# Substitutions in a minibinder against a STAS/SEC14 domain protein

The surface this binder covers is formed by two helical stretches of the target and the loops leading into them, and it mixes aromatic and aliphatic side chains with polar and charged ones. The target is a STAS/SEC14 domain-containing protein from Chloroflexi bacterium RBG_13_60_9. The binder, a 67-residue minibinder, meets it with its first two helices and the loop between them.

Target sequence: MDQRELMITMEEKPNYLYVYTSGIRTRDTVKEITMKVFTAALEKHLSKVLIDIRDLNGLFGFLDIYFFVTEVLKDLHGKGVDQVAVIDIRRSPRPSWFLEPVAQHRGFNFRVFAEDESARKWLSG

Starting binder sequence: MITPEEFIEEYKEDFKKVFRIYPKEPAEFSNYILTMLKEKVGYSEEQIEIVKEHLDDLAEEVKKELQ

Backbone model:
């Protein structure tokens, strides 16, 4: 299997949906991930999501993040998912770290973390 | 930790794309970037001011290009 193809795996945990993704980010694939994840969480009656994007590659810039929040997430506000923890690489901050301030300003409770443990702790509290 | 100048150089074309598409609100976009750098990356106030100056220059550059 070519690791650059989009892959999404999901595992239901007691009180959150765990998601792992890999492959190449584009506006279309990020929208696909988002819709699949929100749909699965809502079907399972889970209001919390933990998503690991450390193996998502390709240039997904600040414009793409801004578009994602302002155009894609807009229609998902208040639909039942109320906490999203994103795990990403911090070494040279990828634009995904920009997601947190933009999303929070628009009323979406998204946070970005460098490690699984800190993300899980935030989802627990 | 990436320096202010390295950060701007790495992403400046991306910032210019944002300013071209959203030319009426460059300060709002810049403030989100500065917030990320301060709160998630740990830039000092001095480093934030350097980035802000560069972002303001880029926004002005794009404004002139659109005229």
């Amino acid at each position: 299997m070519d690791q650059r193809e989009l892959m999404i795996t999901m595992e239901e945990k007691p009180n959150y949906l765990y998601v792992y993704t890999s492959g190449i980010r584009t506006r279309d694939t990020v929208k696909e991930i988002t819709m699949k994840v929100f749909t699965a969480a809502l079907e399972k009656h889970l209001s919390k999501v933990l998503i690991d994007i450390r193996d998502l590659n390709g240039l997904f810039g600040f414009l793409d993040i801004y578009f994602f929040v302002t155009e894609v997430l807009k229609d998902l506000h208040g639909k039942g998912v109320d906490q999203v923890a994103v795990i990403d690489i911090r070494r040279s901050p990828r634009p995904s770290w920009f997601l947190e301030p933009v999303a929070q300003h628009r009323g979406f409770n998204f946070r970005v973390f460098a490690e699984d443990e800190s993300a899980r702790k935030w989802l627990s509290g | 930790m990436i320096t202010p100048e390295e950060f701007i150089e790495e992403y400046k074309e991306d910032f210019k794309k944002v300013f071209r598409i959203y030319p009426k609100e460059p300060a709002e976009f810049s403030n989100y970037i500065l917030t990320m750098l301060k709160e998630k990356v740990g830039y000092s106030e001095e480093q934030i001011e350097i980035v802000k100056e560069h972002l303001d220059d880029l926004a002005e550059e794009v404004k002139k290009e659109l005229q």

All structures and outcomes here are computed predictions, and none has been measured. Each mutant is made from, and compared with, the parent sequence, meaning the best design up to that point.

## D14→E

In helix 1, binder D14 lies against target G61 and F62 and hydrogen-bonds to the F62 backbone. Predicted binding to the target improves after D14→E, and this mutant becomes the parent sequence.

E14 keeps those contacts and adds a hydrogen bond to the backbone of target L63, while binder L37 gains contact with target P93. The extra methylene probably helps the carboxylate reach the start of the target helix, where backbone NH groups lack partners. That seems to outweigh the nearby negative charge of target D64.

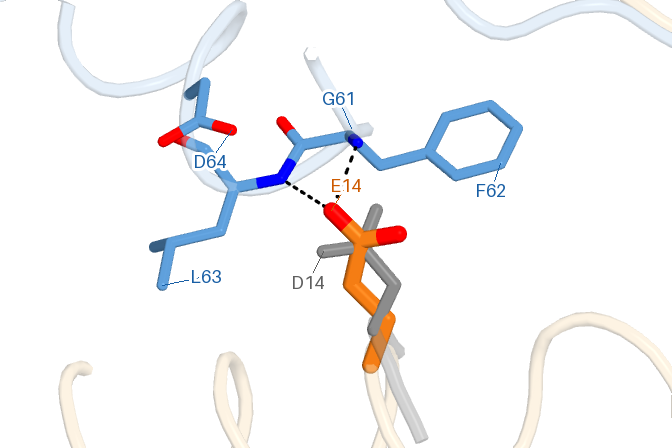
D14→E beside target G61, F62, L63 and D64, with the old side chain in gray, the new one in orange and target residues in blue. Here and below, any dashes link polar atoms that lie close in one sampled model; the text follows the consensus of the predictions, so the two can differ.

## E14→P

Proline replaces the binder glutamate that touches target G61 and F62 and bonds to the backbone of F62 and L63. Predicted affinity falls sharply after E14→P, so E14 stays.

The model cannot place this mutant reliably. Proline lacks the carboxylate and tends to disrupt helices, and either could contribute.

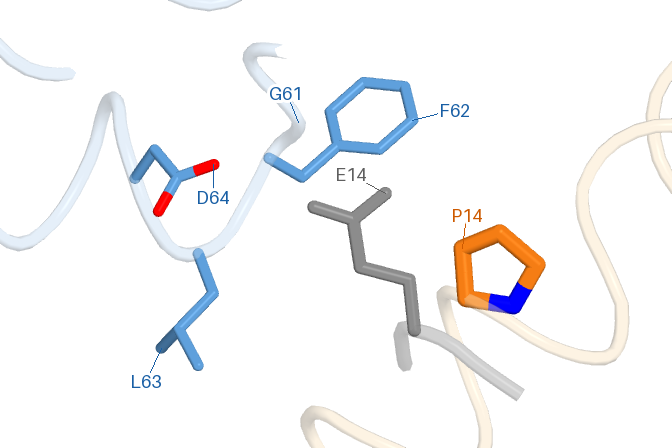
E14→P beside target G61, F62, L63 and D64.

## M36→Y

Binder M36, in helix 2, rests against the rings of target F62, W97 and F98. The M36→Y variant is predicted to bind better and is carried forward.

Y36 touches the same rings and hydrogen-bonds to the backbone of target R94. Other contacts shift: binder E14 gains target L63 and binder V18 gains target Y66, while helix 2 loses some contacts with target P93, P101 and V112. A broad, rigid ring may fill this aromatic hollow better than flexible methionine.

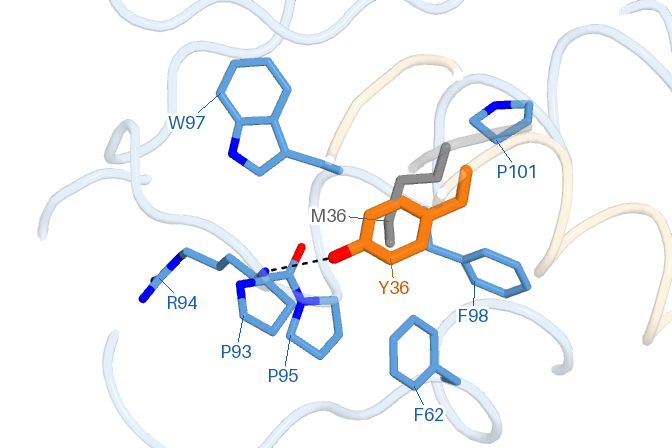
M36→Y among target F62, R94, W97 and F98.

## F15→T

Binder F15, in helix 1, leans on target F62. The binder with F15→T is a much weaker predicted hit than the parent sequence and is set aside.

No dependable arrangement of the complex emerges. Small, polar threonine probably cannot cover target F62 as a phenyl ring does, and its branching suits a helix less well.

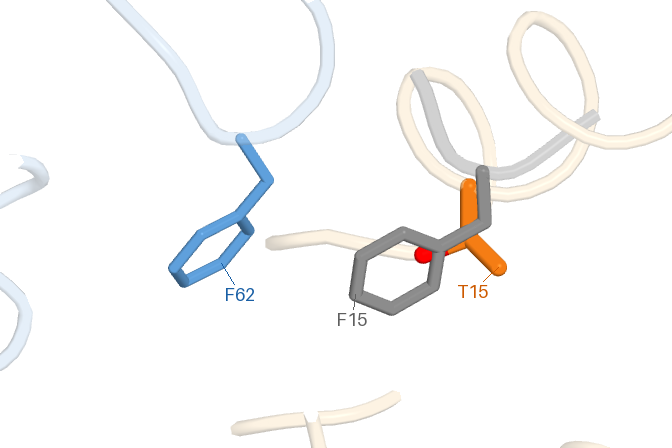
F15→T next to target F62.

## Y36→L

Leucine replaces binder Y36, which contacts target F62, W97, F98 and the R94 backbone. The model says Y36→L weakens the interface, so tyrosine stays.

L36 still touches target W97 and F98 but loses F62 and the bond to R94, and contacts shift along binder helix 1 and the loop. Being hydrophobic is apparently not enough here without the reach and flat face of a ring.

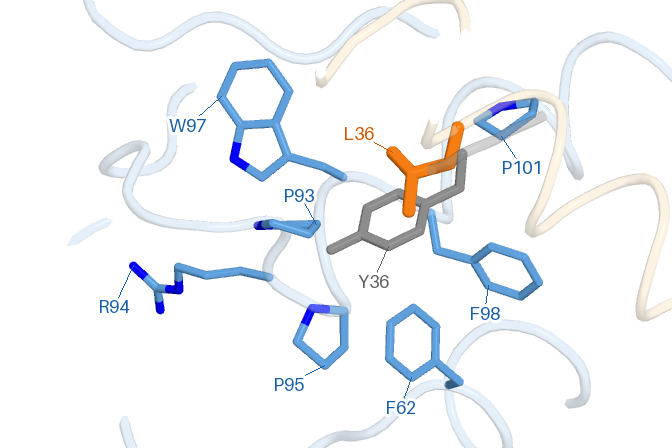
Y36→L among target F62, R94, W97 and F98.

## F29→Y

Binder F29, in helix 2, sits against target F62, Y66 and F98. With F29→Y, the modelled association deteriorates greatly, and the parent sequence is retained.

The binder's placement is too uncertain to read contacts from. Since tyrosine adds only a hydroxyl, the tip of the ring may have neither room nor a partner for a polar group.

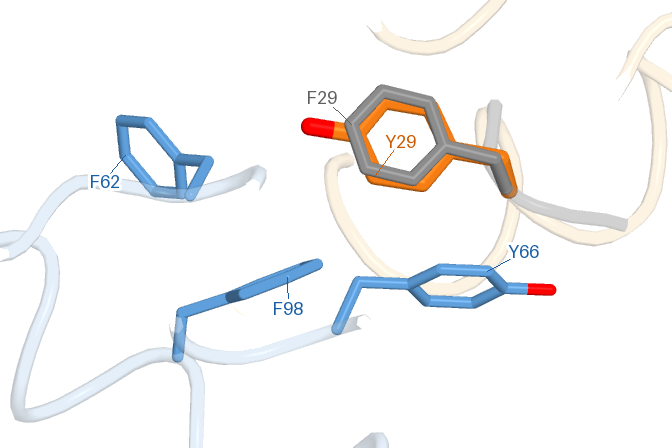
F29→Y among target F62, Y66 and F98.

## Y32→W

Binder Y32, in helix 2, touches target Y66, F98, V102 and H105 and hydrogen-bonds to H105 and R106. Binding to the target is expected to be reduced after Y32→W, so the substitution is not kept.

W32 lies against the same neighbours but forms neither hydrogen bond. Losing those polar links is the likely cost, despite new contacts from binder Y11 to target P95 and from binder E28 to target Y66.

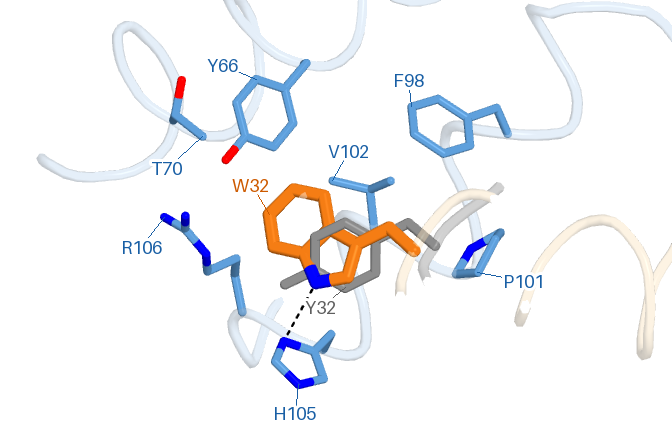
Y32→W near target Y66, F98, V102, H105 and R106.

## Y36→V

Valine takes the place of binder Y36 beside target F62, W97, F98 and the R94 backbone. Computed affinity is reduced after Y36→V, and the parent sequence stands.

V36 touches target W97 and P101, giving up F62, F98 and the backbone bond. Among other shifts, binder F7 also loses target F62. Valine is probably too short to span the aromatic hollow.

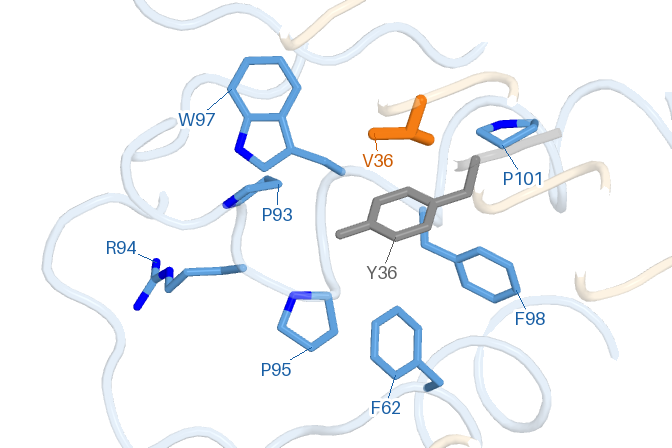
Y36→V among target F62, W97, F98 and P101.

## F29→M

Methionine replaces binder F29 where it meets target F62, Y66 and F98. The F29→M variant is predicted to bind far worse and is dropped.

The model does not settle on a trustworthy complex, so contacts offer no explanation. A flexible chain may be a poor stand-in for a flat ring among these aromatics.

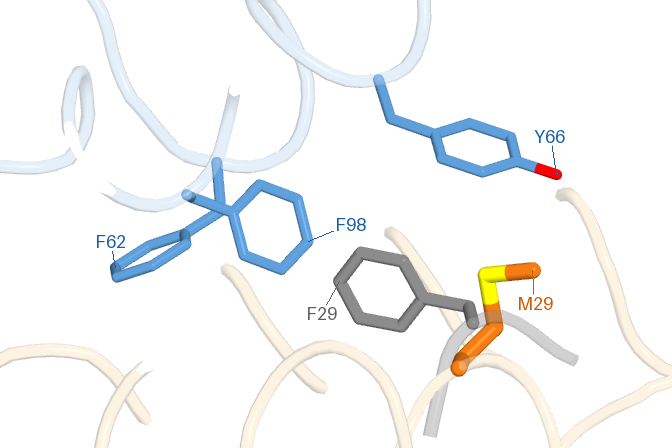
F29→M among target F62, Y66 and F98.

## Y32→D

Aspartate replaces binder Y32, which lies against target Y66, F98, V102 and H105 and hydrogen-bonds to H105 and R106. The binder with Y32→D is a much stronger predicted hit and becomes the parent sequence.

D32 gives up target Y66 but still touches F98 and V102, keeps the hydrogen bond to H105, and forms a salt bridge with R106. Binder T35 also comes against target H105. Taken with the tryptophan result, this suggests that complementing the histidine and the positive arginine matters more here than covering surface.

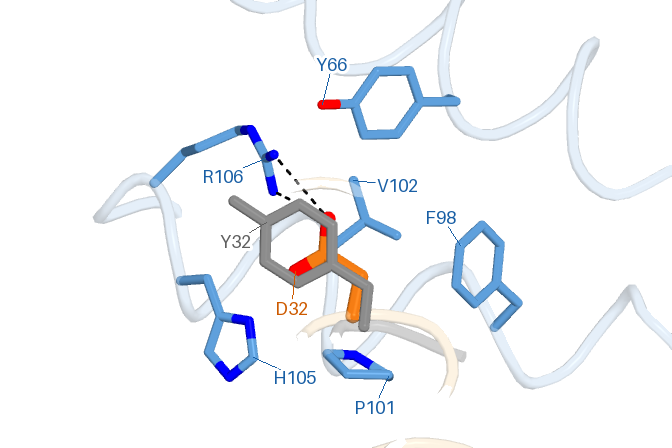
Y32→D near target F98, V102, H105 and R106.

## F7→R

Binder F7, early in helix 1, touches target F62. The model says F7→R weakens the interface, so F7 is retained.

R7 makes no consistent contact with the target. Its charged end probably favors water, leaving part of target F62 uncovered.

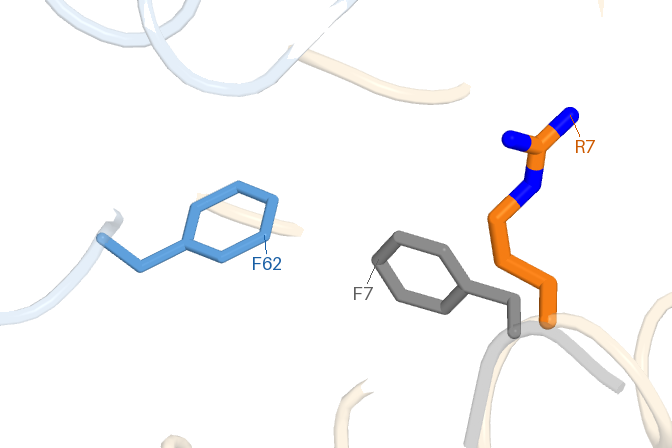
F7→R next to target F62.

## Y36→M

This mutant restores the starting methionine in place of binder Y36, which now touches target F62, R94, W97 and F98 and bonds to the R94 backbone. With Y36→M, the predicted association deteriorates, and Y36 stays.

M36 reaches the same aromatic residues but loses target R94. The preference for tyrosine thus persists alongside binder D32, plausibly because a ring fits these neighbours more snugly.

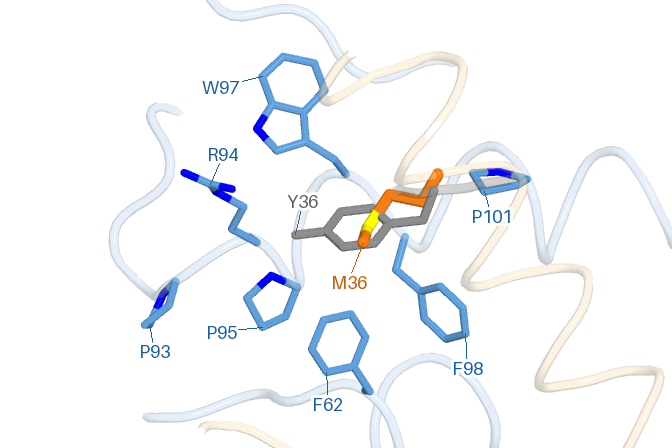
Y36→M among target F62, R94, W97 and F98.

## Y22→H

Binder Y22, in the loop between helices 1 and 2, rests on target Y66 and hydrogen-bonds to T70 and E71. Predicted binding is greatly reduced after Y22→H, so tyrosine is kept.

H22 touches and hydrogen-bonds to target Y66 but no longer bonds to T70 or E71, probably because it is shorter. Binder I21, F29 and Y36 lose target L63, F62 and R94, respectively. Although binder T35 gains a hydrogen bond to target H105, the wider losses suggest that Y22 helps seat the whole binder.

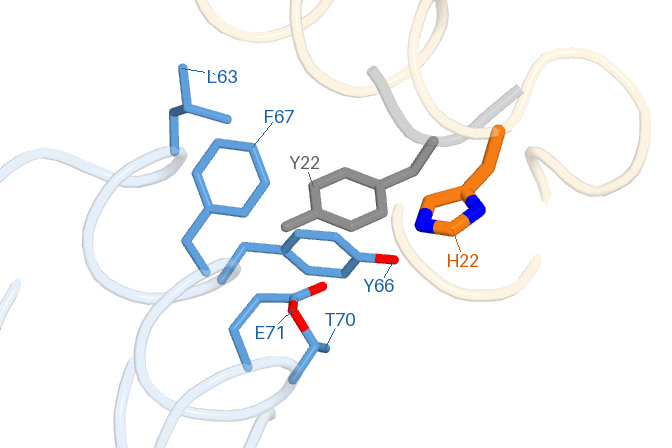
Y22→H near target Y66, T70 and E71.

## E14→D

The starting aspartate returns in place of binder E14, which touches target G61, F62 and L63 and bonds to the F62 and L63 backbone. Expected affinity is reduced after E14→D, and glutamate stays.

D14 now has no persistent target contact, although it did in the starting design. This supports the idea that reach matters, and it shows that a residue's modelled contacts depend on the rest of the sequence.

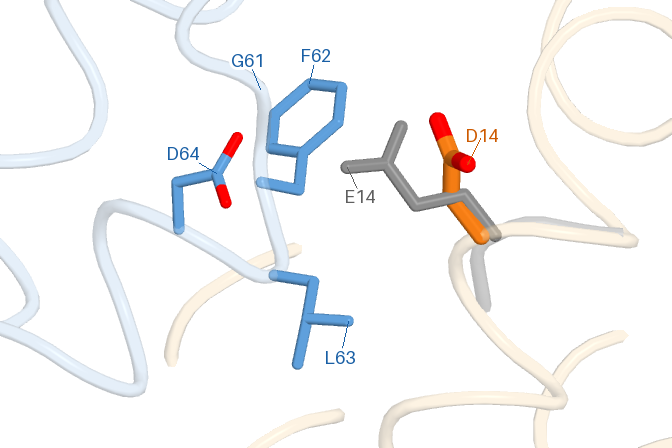
E14→D beside target G61, F62, L63 and D64.

## F29→W

Tryptophan replaces binder F29 against target F62, Y66 and F98. The F29→W variant is computed to bind much worse and is discarded.

W29 keeps those neighbours, and binder E25 gains a hydrogen bond to target Y66. However, binder V18 loses target Y66, binder Y22 loses its bond to target T70, and binder Y36 no longer lies against target R94. The larger ring may push the surrounding interface out of register.

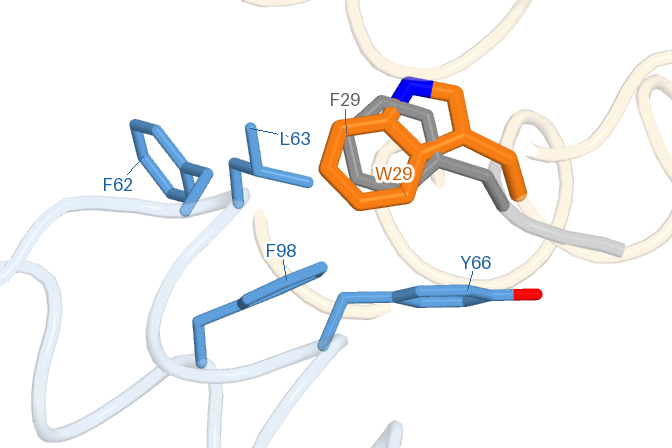
F29→W among target F62, L63, Y66 and F98.

## N31→K

Binder N31, in helix 2, only grazes target H105. The binder with N31→K is a predicted hit comparable to the parent sequence, which stays as it is.

K31 lies against target H105. Binder E14 is no longer close to the like charge of target D64, but binder F29 loses target F62. These shifts may offset each other, or this edge position may simply matter little.

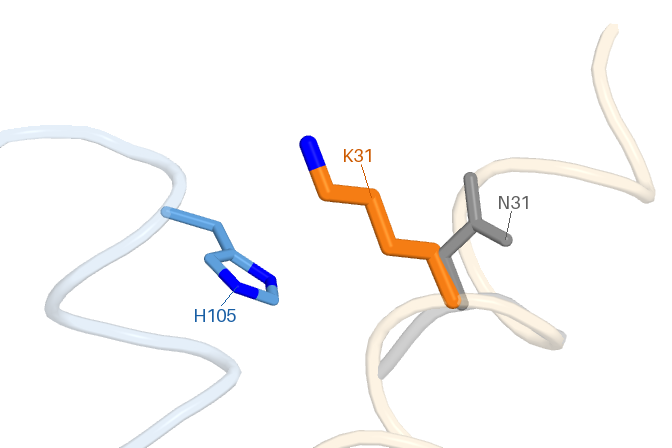
N31→K next to target H105.

## F29→L

Leucine takes the place of binder F29 among target F62, Y66 and F98. The model says F29→L greatly weakens the interface, so F29 remains.

L29 touches only target Y66. Binder I33 also loses target F62, and binder Y36 no longer rests against target R94. With smaller, larger and more polar replacements all faring badly, the site appears closely matched to phenylalanine.

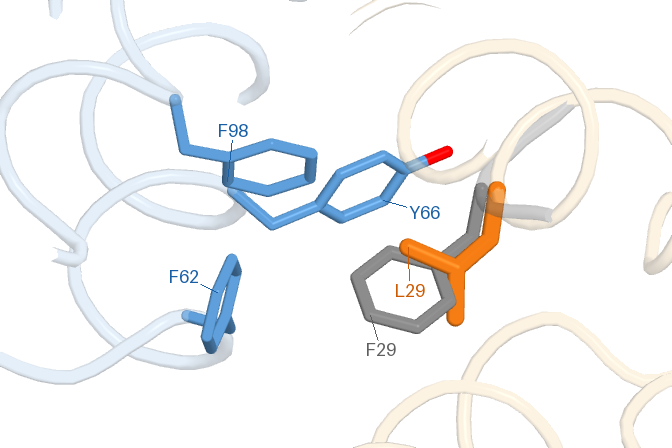
F29→L among target F62, Y66 and F98.

## V41→N

Binder V41, in helix 2, touches P93 in a target loop. With V41→N, the predicted association holds about level, and the parent sequence is retained.

N41 trades that contact for a hydrogen bond to target S92. This loop seems to accept a small nonpolar contact or a polar one about equally.

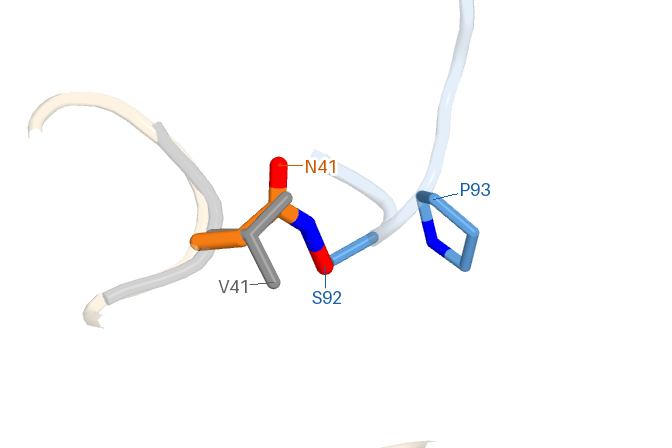
V41→N beside target S92 and P93.

## Y36→F

Phenylalanine replaces binder Y36, which touches target F62, R94, W97 and F98 and bonds to the R94 backbone. Predicted binding is essentially unchanged after Y36→F, so the parent sequence keeps tyrosine.

F36 contacts target F62, P93, W97 and F98 without the hydrogen bond. Because this mutant removes only the hydroxyl, it suggests that the ring provides most of tyrosine's advantage over methionine, leucine and valine.

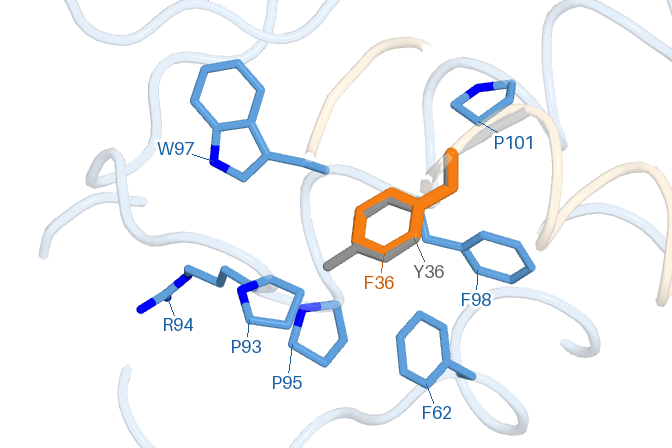
Y36→F among target F62, P93, R94, W97 and F98.

## The design with D14→E, Y32→D and M36→Y

The best design overall carries D14→E, Y32→D and M36→Y. It is predicted to bind far better than the starting design, and its interface is modelled with confidence.

Final binder sequence: MITPEEFIEEYKEEFKKVFRIYPKEPAEFSNDILTYLKEKVGYSEEQIEIVKEHLDDLAEEVKKELQ

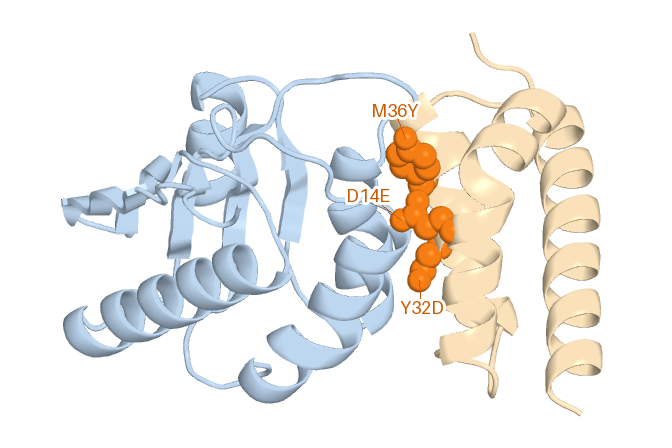
The whole final complex, with the target in pale blue, the binder in pale orange and the substituted binder side chains E14, D32 and Y36 as orange spheres.

## What this target wants from a binder

The predictions favor a hydrophobic, largely aromatic enclosure around target F62, supplied by binder F7, Y11, F15, F29, I33 and Y36 and extending over target Y66, W97 and F98. Binder position 29 strongly prefers phenylalanine to tyrosine, tryptophan, methionine or leucine. Position 36 does best with tyrosine or phenylalanine, and its hydrogen bond appears dispensable.

Around that core, they favor polar groups with suitable reach and charge. Glutamate at binder position 14 meets the backbone of target F62 and L63, and tyrosine at binder position 22 reaches target T70 and E71. Aspartate at binder position 32, which gives the largest predicted gain, pairs with target H105 and R106. Binder positions 31 and 41 each tolerate the substitution tried.

The predictions argue against replacing the binder's rings at 7 and 15 with charged or small polar side chains, shortening the side chains at 14 or 22, putting proline at 14, using a nonaromatic residue at 29 or 36, or trading the polar contacts at 32 for bulk.